A lone tryptophan stood out at one end of the binding site, a largely hydrophobic helical surface running beside a β-strand. The target was an SDR family NAD(P)-dependent oxidoreductase from Stomatobaculum longum, possibly a single domain of it, and the starting design was a 63-residue minibinder.

Target sequence: MTKMPNMNADTSVSRCPAALLTGASRGIGRAIALQLAKSGYDLFLLARKEQEKLEDCAALCRATGVRVVTRLTDISDSAACAEAFSNFDRHFSALNLLVANAGISHLGLLQDMTPEDWDHMIRTDLSSCFYLSRLAIPRMLRVG

Starting binder: SFPLIFEREDVKELAKMSNDELIKEIKKNIKKAIEKAGEDEEEYIEYTQKAIVIAIFYILKNE

Computed backbone of the complex, before any changes:
């Protein structure tokens, strides 16, 4: 493990639902993370980069009383996804919610999108869907 | 945009479906994705992601 788990001394509720959220360091992903924390989800927060912003987000979430673990992960990398879920297993017994908000999204006008732009977006978003889903589904089926 | 979002309850609902029902759902979402290909990127990705999730569940169920 390249990163220490969050050792915050939360009095954990053993039955808190757990959510895995990608793209959590800023923007919409950060806002979703905070809302999930306020709703009582323990969080496993992923971001591709921006370690400090990710930890800032985690600190805001922990202030609501939930457990938060962070990890830098490039979800376009199948091995990185597998390692992230191995790390998830050391901290959580089951997964209740997956929010993958870090995929490539291009919302420009269709007339400005080249075939190469379309192909790149499709491959990136669908590959990460496959990598994350195949790891998440078994953990959603666990009795936790 | 089009984040991938699904929860444990969605997977539990898939677990109630027969293999024939799962295959029908996969085909339904693929058909919708094909209809949106080149017309609406958000809906294309959404339906394709749904088809992938159900297909992965189908594979895991039957291994």
């Amino acid at each position: 493990m390249t990163k220490m788990p969050n050792m915050n001394a939360d009095t954990s509720v053993s039955r808190c639902p757990a959510a895995l959220l990608t793209g959590a360091s800023r923007g919409i992903g950060r806002a979703i993370a905070l809302q999930l924390a306020k709703s009582g989800y323990d969080l496993f927060l992923l971001a591709r980069k921006e370690q400090e912003k990710l930890e800032d987000c985690a600190a805001l979430c922990r202030a609501t009383g939930v457990r938060v673990v962070t990890r830098l992960t490039d979800i376009s990398d199948s091995a990185a996804c597998a390692e992230a879920f191995s790390n998830f297993d050391r901290h959580f017994s089951a997964l209740n919610l997956l929010v993958a908000n870090a995929g490539i999204s291009h919302l420009g006008l269709l007339q400005d999108m080249t075939p190469e732009d379309w192909d790149h977006m499709i491959r990136t978003d669908l590959s990460s869907c496959f990598y994350l889903s195949r790891l998440a589904i078994p953990r959603m089926l666990r009795v936790g | 945009s089009f984040p991938l979002i699904f929860e444990r309850e969605d997977v539990k609902e898939l677990a109630k479906m027969s293999n024939d029902e799962l295959i029908k759902e996969i085909k339904k979402n693929i058909k919708k994705a094909i209809e949106k290909a080149g017309e609406d990127e958000e809906e294309y990705i959404e339906y394709t992601q749904k088809a992938i999730v159900i297909a992965i569940f189908y594979i895991l169920k039957n291994e």

All structures and binding outcomes were predicted by computation, and none was measured. Initially, binder Leu4 and Phe6 paired with the target strand through backbone hydrogen bonds, while the binder's third helix lay along the target's helical surface. Each trial modified the current lead, the best design so far, and replacements were carried forward only if the result ranked higher.

## Trial 1: Positions 4 and 49

Leu4→Phe was combined with Gln49→Lys in the third helix. Both original residues touched target Cys129, and Leu4 also met Leu98 and Ala100. The ranking was essentially unchanged. No reliable pose emerged, so the new contacts could not be assessed.

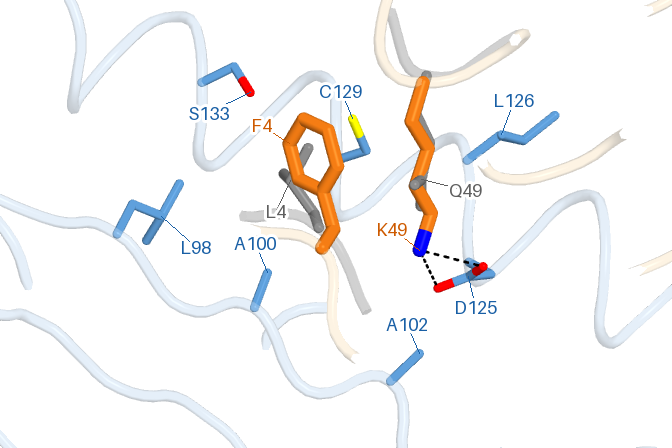
Leu4→Phe and Gln49→Lys, with old side chains in gray, new ones in orange, and target residues including Leu98, Ala100 and Cys129 in blue. The close-ups each come from a single predicted structure, whose polar contacts are dashed; some don't hold up in repeat predictions, and the text doesn't count them.

## Trial 2: Position 8

Arg8→Asp reversed a charge in the first helix, where arginine hydrogen-bonded to the backbone of target Asn96, Met140 and Arg142. Predicted affinity held about level. The variant could not be placed with confidence, leaving the result unexplained.

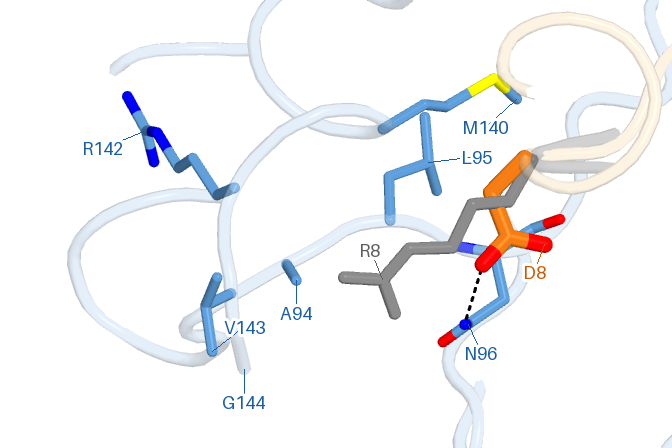
Arg8→Asp with target Asn96, Met140 and Arg142.

## Trial 3: Positions 8 and 52

Arg8→Ser removed the same arginine, while Ile52→Leu altered a third-helix residue lying against target Leu126, Cys129 and Phe130. The design ranked higher and became the current lead, retaining both replacements.

The binder shifted. Ser8 kept the backbone bond to target Asn96, lost those to Met140 and Arg142, and reached Val143, which binder Lys12 now also engaged. Leu52 touched only target Leu126, and some packing elsewhere was lost. The smaller serine may have let the first helix settle against the target's C-terminal loop, but neither replacement was tested alone.

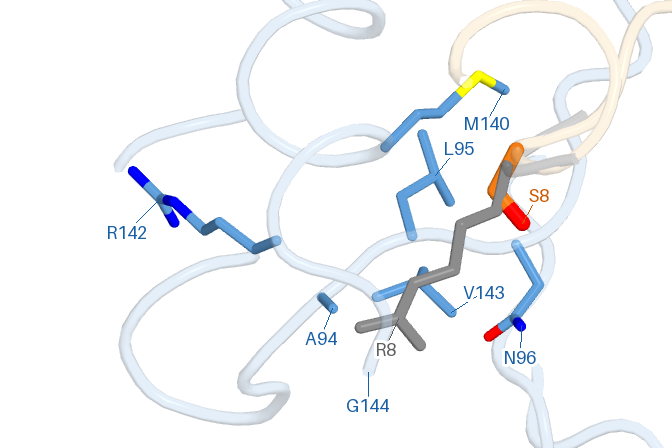
Arg8→Ser with target Asn96, Met140 and Val143.

## Trial 4: Position 44

Tyr44→Leu removed a third-helix aromatic ring that rested on target Leu107. The variant ranked alongside the current lead. Leucine found no stable partner, and binder Leu60 and Glu63 lost contact with target Arg134. The tyrosine appeared dispensable.

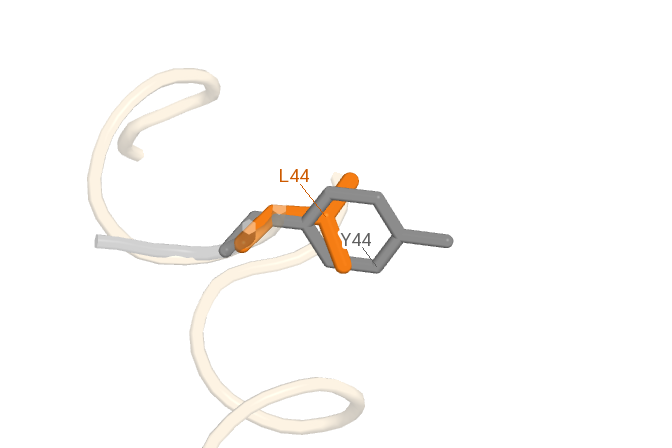
Tyr44→Leu, with the old binder laid onto the new pose and no target residue near enough to draw.

## Trial 5: Position 8

Ser8→Glu put a longer, acidic side chain where serine met target Asn96, Met140 and Val143. Predicted affinity fell sharply. No dependable pose was obtained, although glutamate's length and charge may have been hard to accommodate beside methionine and valine.

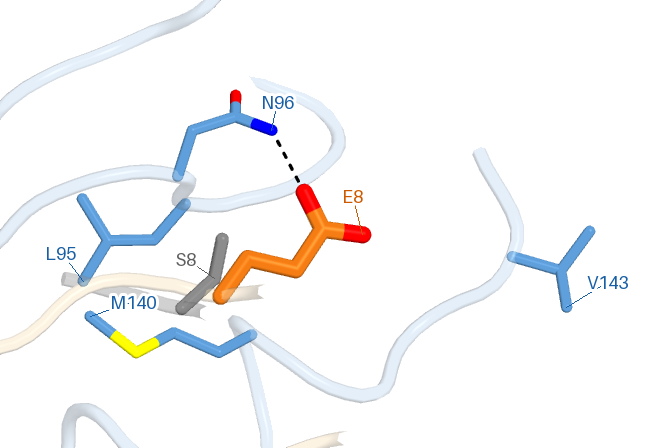
Ser8→Glu with target Asn96, Met140 and Val143.

## Trial 6: Position 56

Ile56→Gln introduced an amide where the third helix sat against target Phe130, Ser133, Arg134 and Ile137. It was predicted to impair binding. Gln56 retained only Arg134 and Ile137, and despite gains elsewhere, binder Phe6 parted from target Leu98 and Ser133. A polar group probably suited this largely nonpolar patch poorly.

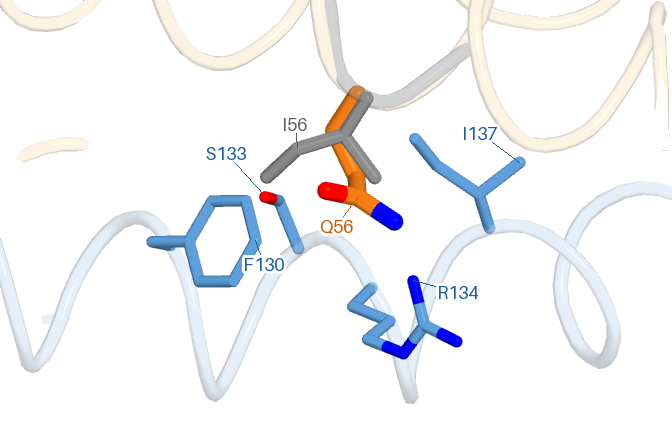
Ile56→Gln with target Phe130, Ser133, Arg134 and Ile137, the old binder laid onto the new pose.

## Trial 7: Position 8

Ser8→Leu exchanged the serine beside target Asn96, Met140 and Val143 for a bulky hydrophobic residue. The design ranked far lower and had no trustworthy pose. Together with the glutamate result, this suggested a limit on size that applied even without a charge.

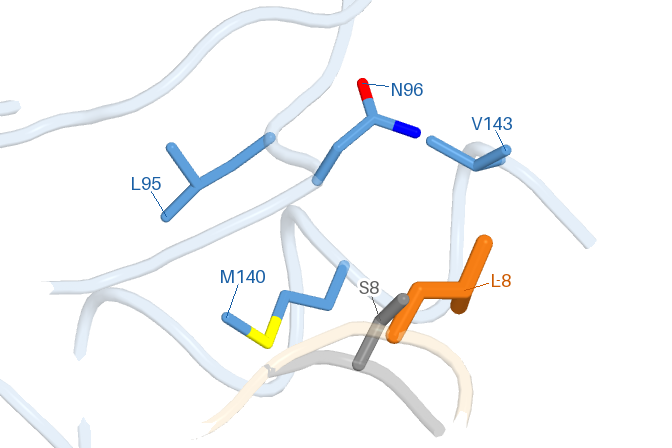
Ser8→Leu with target Asn96, Met140 and Val143.

## Trial 8: Positions 1 and 57

Ser1→Thr accompanied Phe57→Val. The N-terminal serine only grazed target Ile28 and Ser105, whereas Phe57, in the third helix, leaned on target Ile137. Predicted affinity fell.

Thr1 remained peripheral and Val57 still reached Ile137. Binder Leu52 gained target Phe130, while binder Leu60 lost target Arg134. Removing the large aromatic surface was a plausible cause, but the two effects were not separated.

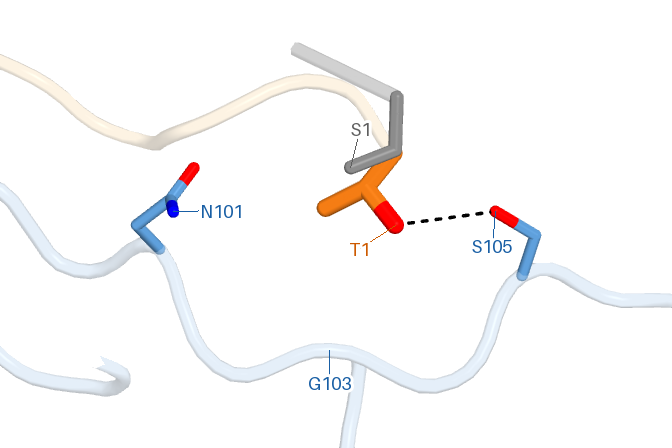
Ser1→Thr with target Asn101, Gly103 and Ser105.

## Trial 9: Positions 3 and 48

Pro3→Leu changed a loop residue touching target Asn101, and Thr48→Phe a third-helix residue touching target Leu107. The pair made little difference to the ranking. Leu3 kept its partner, Phe48 met target Leu126 instead, and binder Phe2 picked up target Asp125. The added hydrophobic bulk brought no evident net benefit.

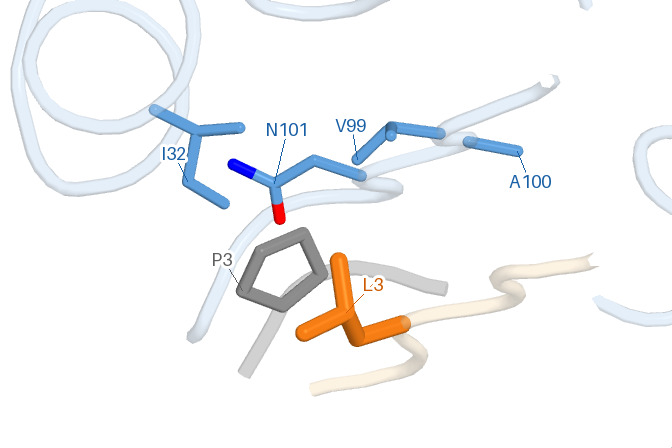
Pro3→Leu with target Val99, Ala100 and Asn101.

## Trial 10: Position 53

Val53→Leu enlarged a third-helix residue that merely brushed target Ile137. The variant ranked lower. Leucine made no persistent target contact, and so small an interface change did not explain the drop.

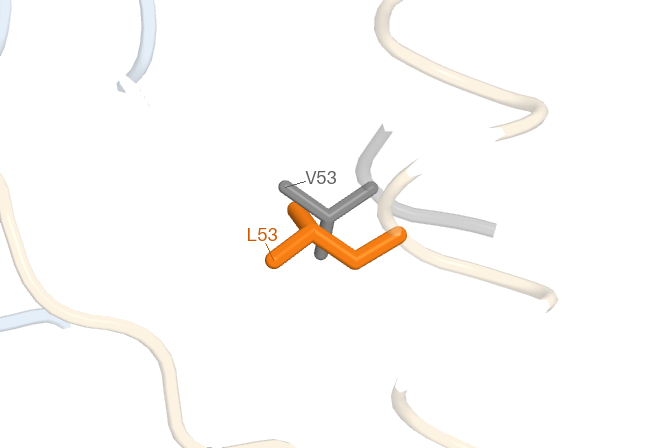
Val53→Leu, with no target residue near enough to draw.

## Trial 11: Position 7

Glu7→Asp shortened an acidic strand residue lying against target Leu97. It was predicted to improve binding and was carried into the current lead. Asp7 still touched Leu97, while binder Glu41 gained target His106 and binder Phe57 gained target Leu141. Since the charge and local partner were preserved, a subtle reseating of the binder may have been responsible.

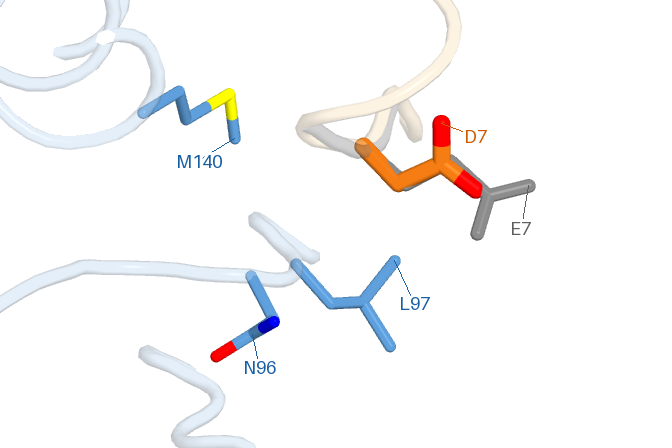
Glu7→Asp with target Asn96, Leu97 and Met140.

## Trial 12: Position 49

Gln49→Lys was now made alone, at a glutamine that contacted target Ile104. Predicted affinity fell. Lysine had no consistent partner, and binder Glu41 lost target His106. A positive charge may have been unwelcome near isoleucine in this pose, a cost not apparent in the different background of trial 1.

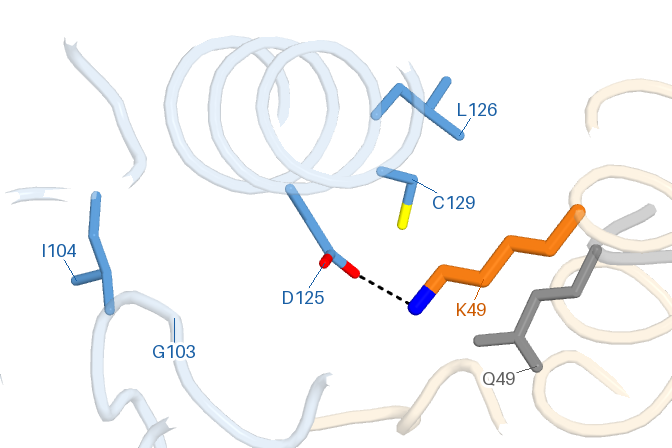
Gln49→Lys with target Ile104, Asp125 and Cys129.

## Trial 13: Position 44

Tyr44→Phe removed the hydroxyl from a residue that by then had no lasting target contact. The ranking scarcely moved. Phe44 reached target Trp118, but binder Lys12 stopped packing against target Val143. As with leucine, the position seemed tolerant of change.

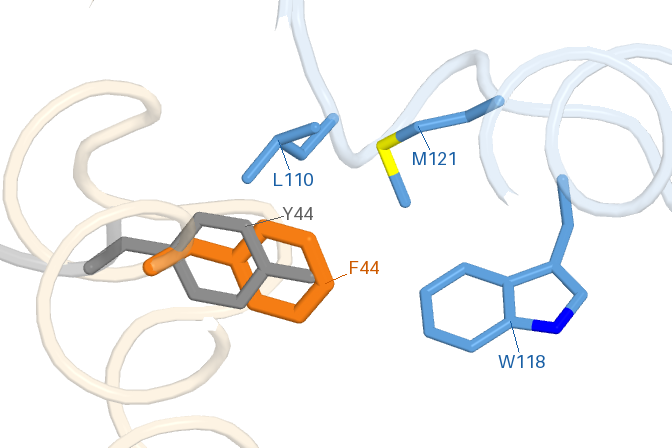
Tyr44→Phe with target Leu110, Trp118 and Met121.

## Trial 14: Positions 41 and 49

Glu41→Val and Gln49→Lys replaced third-helix residues touching target His106 and Ile104, respectively. The combination ranked lower. Val41 met target Leu110 and Met121, and Lys49 met Cys129, but binder Lys12 and Phe57 lost packing against target Val143 and Leu141. The lysine could have accounted for the decline, given trial 12, so valine's effect remained unknown.

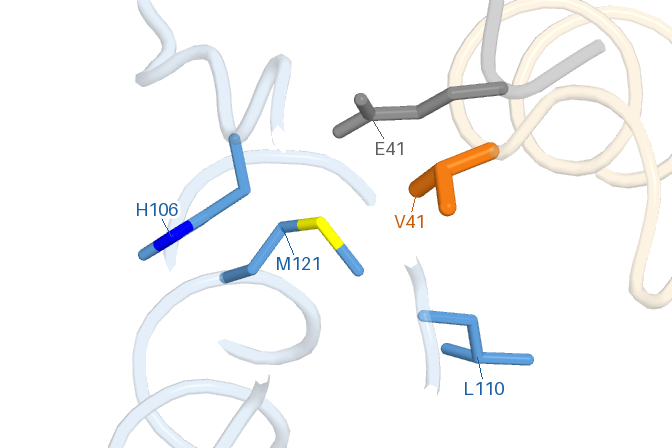
Glu41→Val with target His106, Leu110 and Met121, the old binder laid onto the new pose.

## Trial 15: Position 56

Ile56→Val trimmed one carbon from the side chain facing target Phe130, Ser133, Arg134 and Ile137. Predicted affinity rose, and this design became the current lead. Valine preserved all those contacts, while binder Glu41 moved from target His106 to Trp118. A smaller residue that remained nonpolar and β-branched probably let the helices fit together more comfortably.

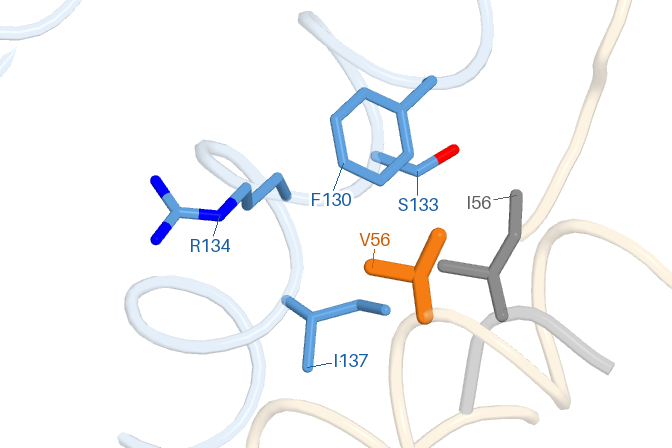
Ile56→Val with target Phe130, Ser133, Arg134 and Ile137.

## Trial 16: Position 56

Val56→Met placed a long, flexible side chain on the same target patch. The design ranked far below the current lead. Methionine touched the same residues as valine, so the contacts gave no explanation. The series suggested that this position needed compactness as well as hydrophobicity.

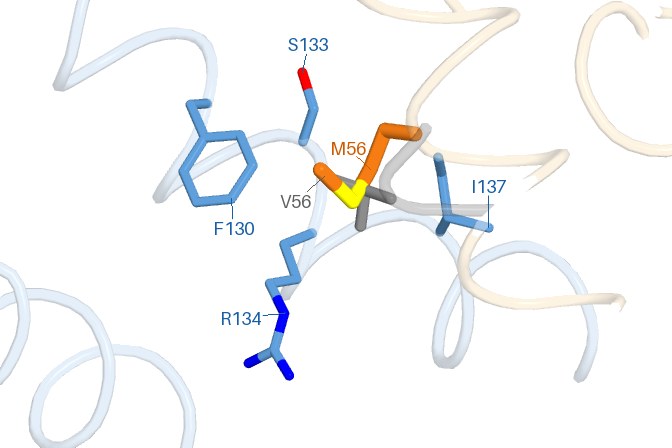
Val56→Met with target Phe130, Ser133, Arg134 and Ile137.

## Trial 17: Positions 4 and 8

Leu4→Phe was paired with Ser8→Arg. Leucine had contacted target Ala100 and Cys129, and serine had contacted Asn96, Met140 and Val143. Together the replacements were predicted to impair binding.

Phe4 added target Leu98, and Arg8 restored the bonds to the Met140 and Arg142 backbone but lost Val143. Binder Lys12 no longer bonded to target Gly144, and binder Pro3 and Glu41 also lost contacts. Arginine may have displaced the target's terminal loop, although its effect was not isolated.

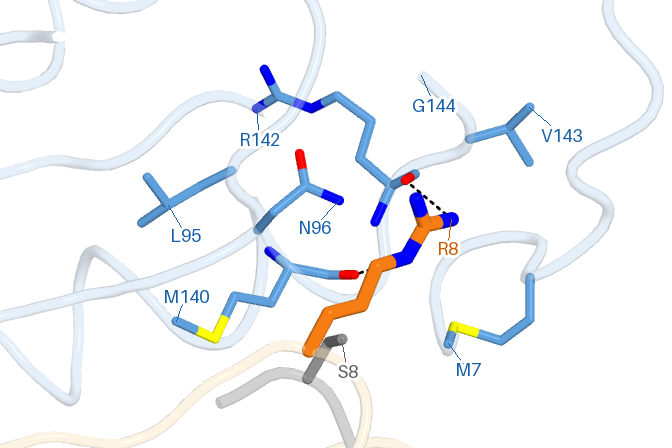
Ser8→Arg with target Asn96, Met140, Arg142 and Gly144.

## Trial 18: Positions 8 and 53

Ser8→Glu, beside target Asn96, Met140 and Val143, was combined with Val53→Ala, at a residue in marginal contact with target Ser133 and Ile137. Predicted affinity fell steeply, and the binder's placement was uncertain. Glutamate alone had caused a large drop in trial 5 and may have been sufficient here.

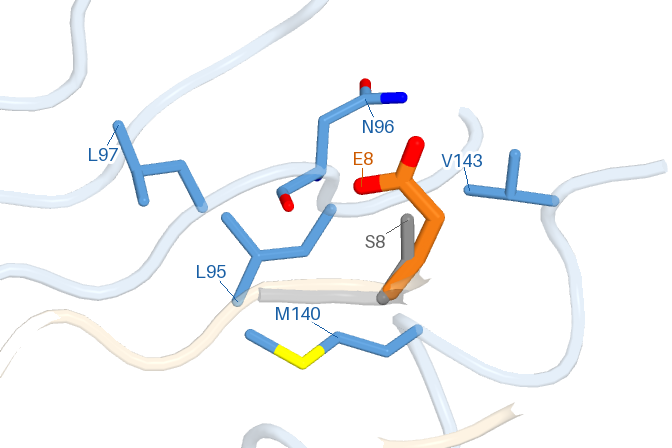
Ser8→Glu with target Asn96, Leu97, Met140 and Val143.

## Trial 19: Positions 8 and 63

Ser8→Arg replaced the same serine, while Glu63→Gln neutralized the C-terminal side chain that formed a salt bridge with target Arg134. The variant ranked far lower. Arg8 made the same contacts as in trial 17, binder Lys12 again lost its bond to target Gly144, and Gln63 disengaged from the target. Losing the salt bridge may have compounded a cost from arginine, but Glu63→Gln was never tested alone.

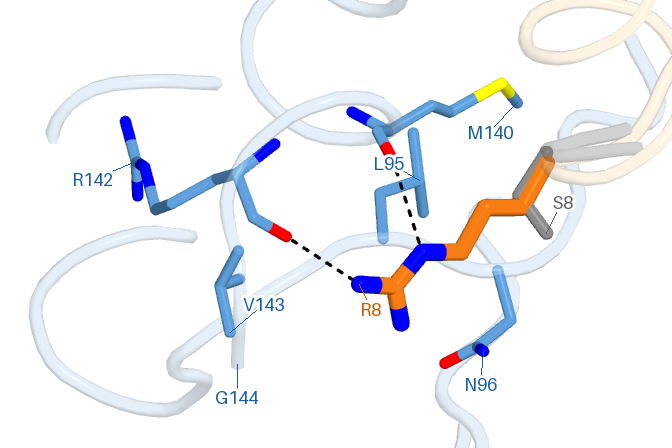
Ser8→Arg with target Met140, Arg142, Val143 and Gly144.

## What the predictions favored

The best design came from trial 15 and carried Glu7→Asp, Arg8→Ser, Ile52→Leu and Ile56→Val. It ranked far higher than the starting binder, and its interface was predicted with moderate confidence.

Final binder: SFPLIFDSEDVKELAKMSNDELIKEIKKNIKKAIEKAGEDEEEYIEYTQKALVIAVFYILKNE

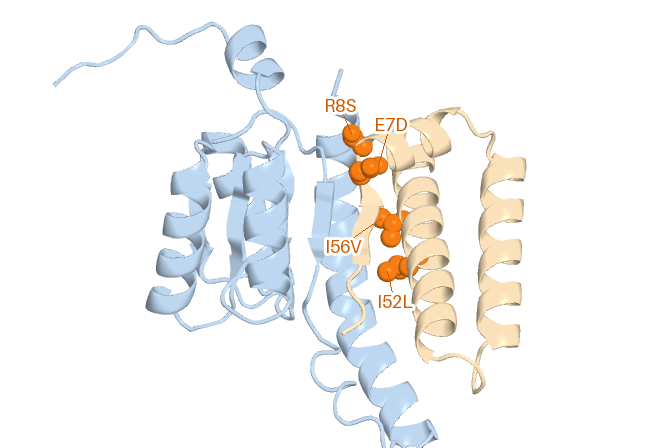
The final complex, with the target in pale blue, the binder in pale orange, and side chains that differ from the start as orange spheres.

The predictions favored a binder that paired with the target strand and covered the adjacent hydrophobic helix. Binder Leu4, Phe6 and Ser8 made backbone hydrogen bonds to target Ala100, Leu98 and Asn96, respectively. The binder's nonpolar Phe6, Val11, Leu52, Val56, Phe57 and Leu60 covered the target face from Leu126 to Leu141. At the margins, binder Lys12 bonded to target Gly144, and the acidic Glu63 paired with target Arg134.

The clearest preferences in the binder were a small, neutral serine at position 8, a compact, nonpolar valine at 56, and aspartate over glutamate at 7. Single replacements argued against glutamate or leucine at 8, glutamine or methionine at 56, lysine at 49 and leucine at 53. Paired replacements gave weaker grounds for avoiding arginine at 8 and keeping Phe57 and Glu63. Position 44 tolerated change, as did 3 and 48 together, and their new aromatic contacts brought no predicted gain. Overall, the predictions favored close fit over added bulk.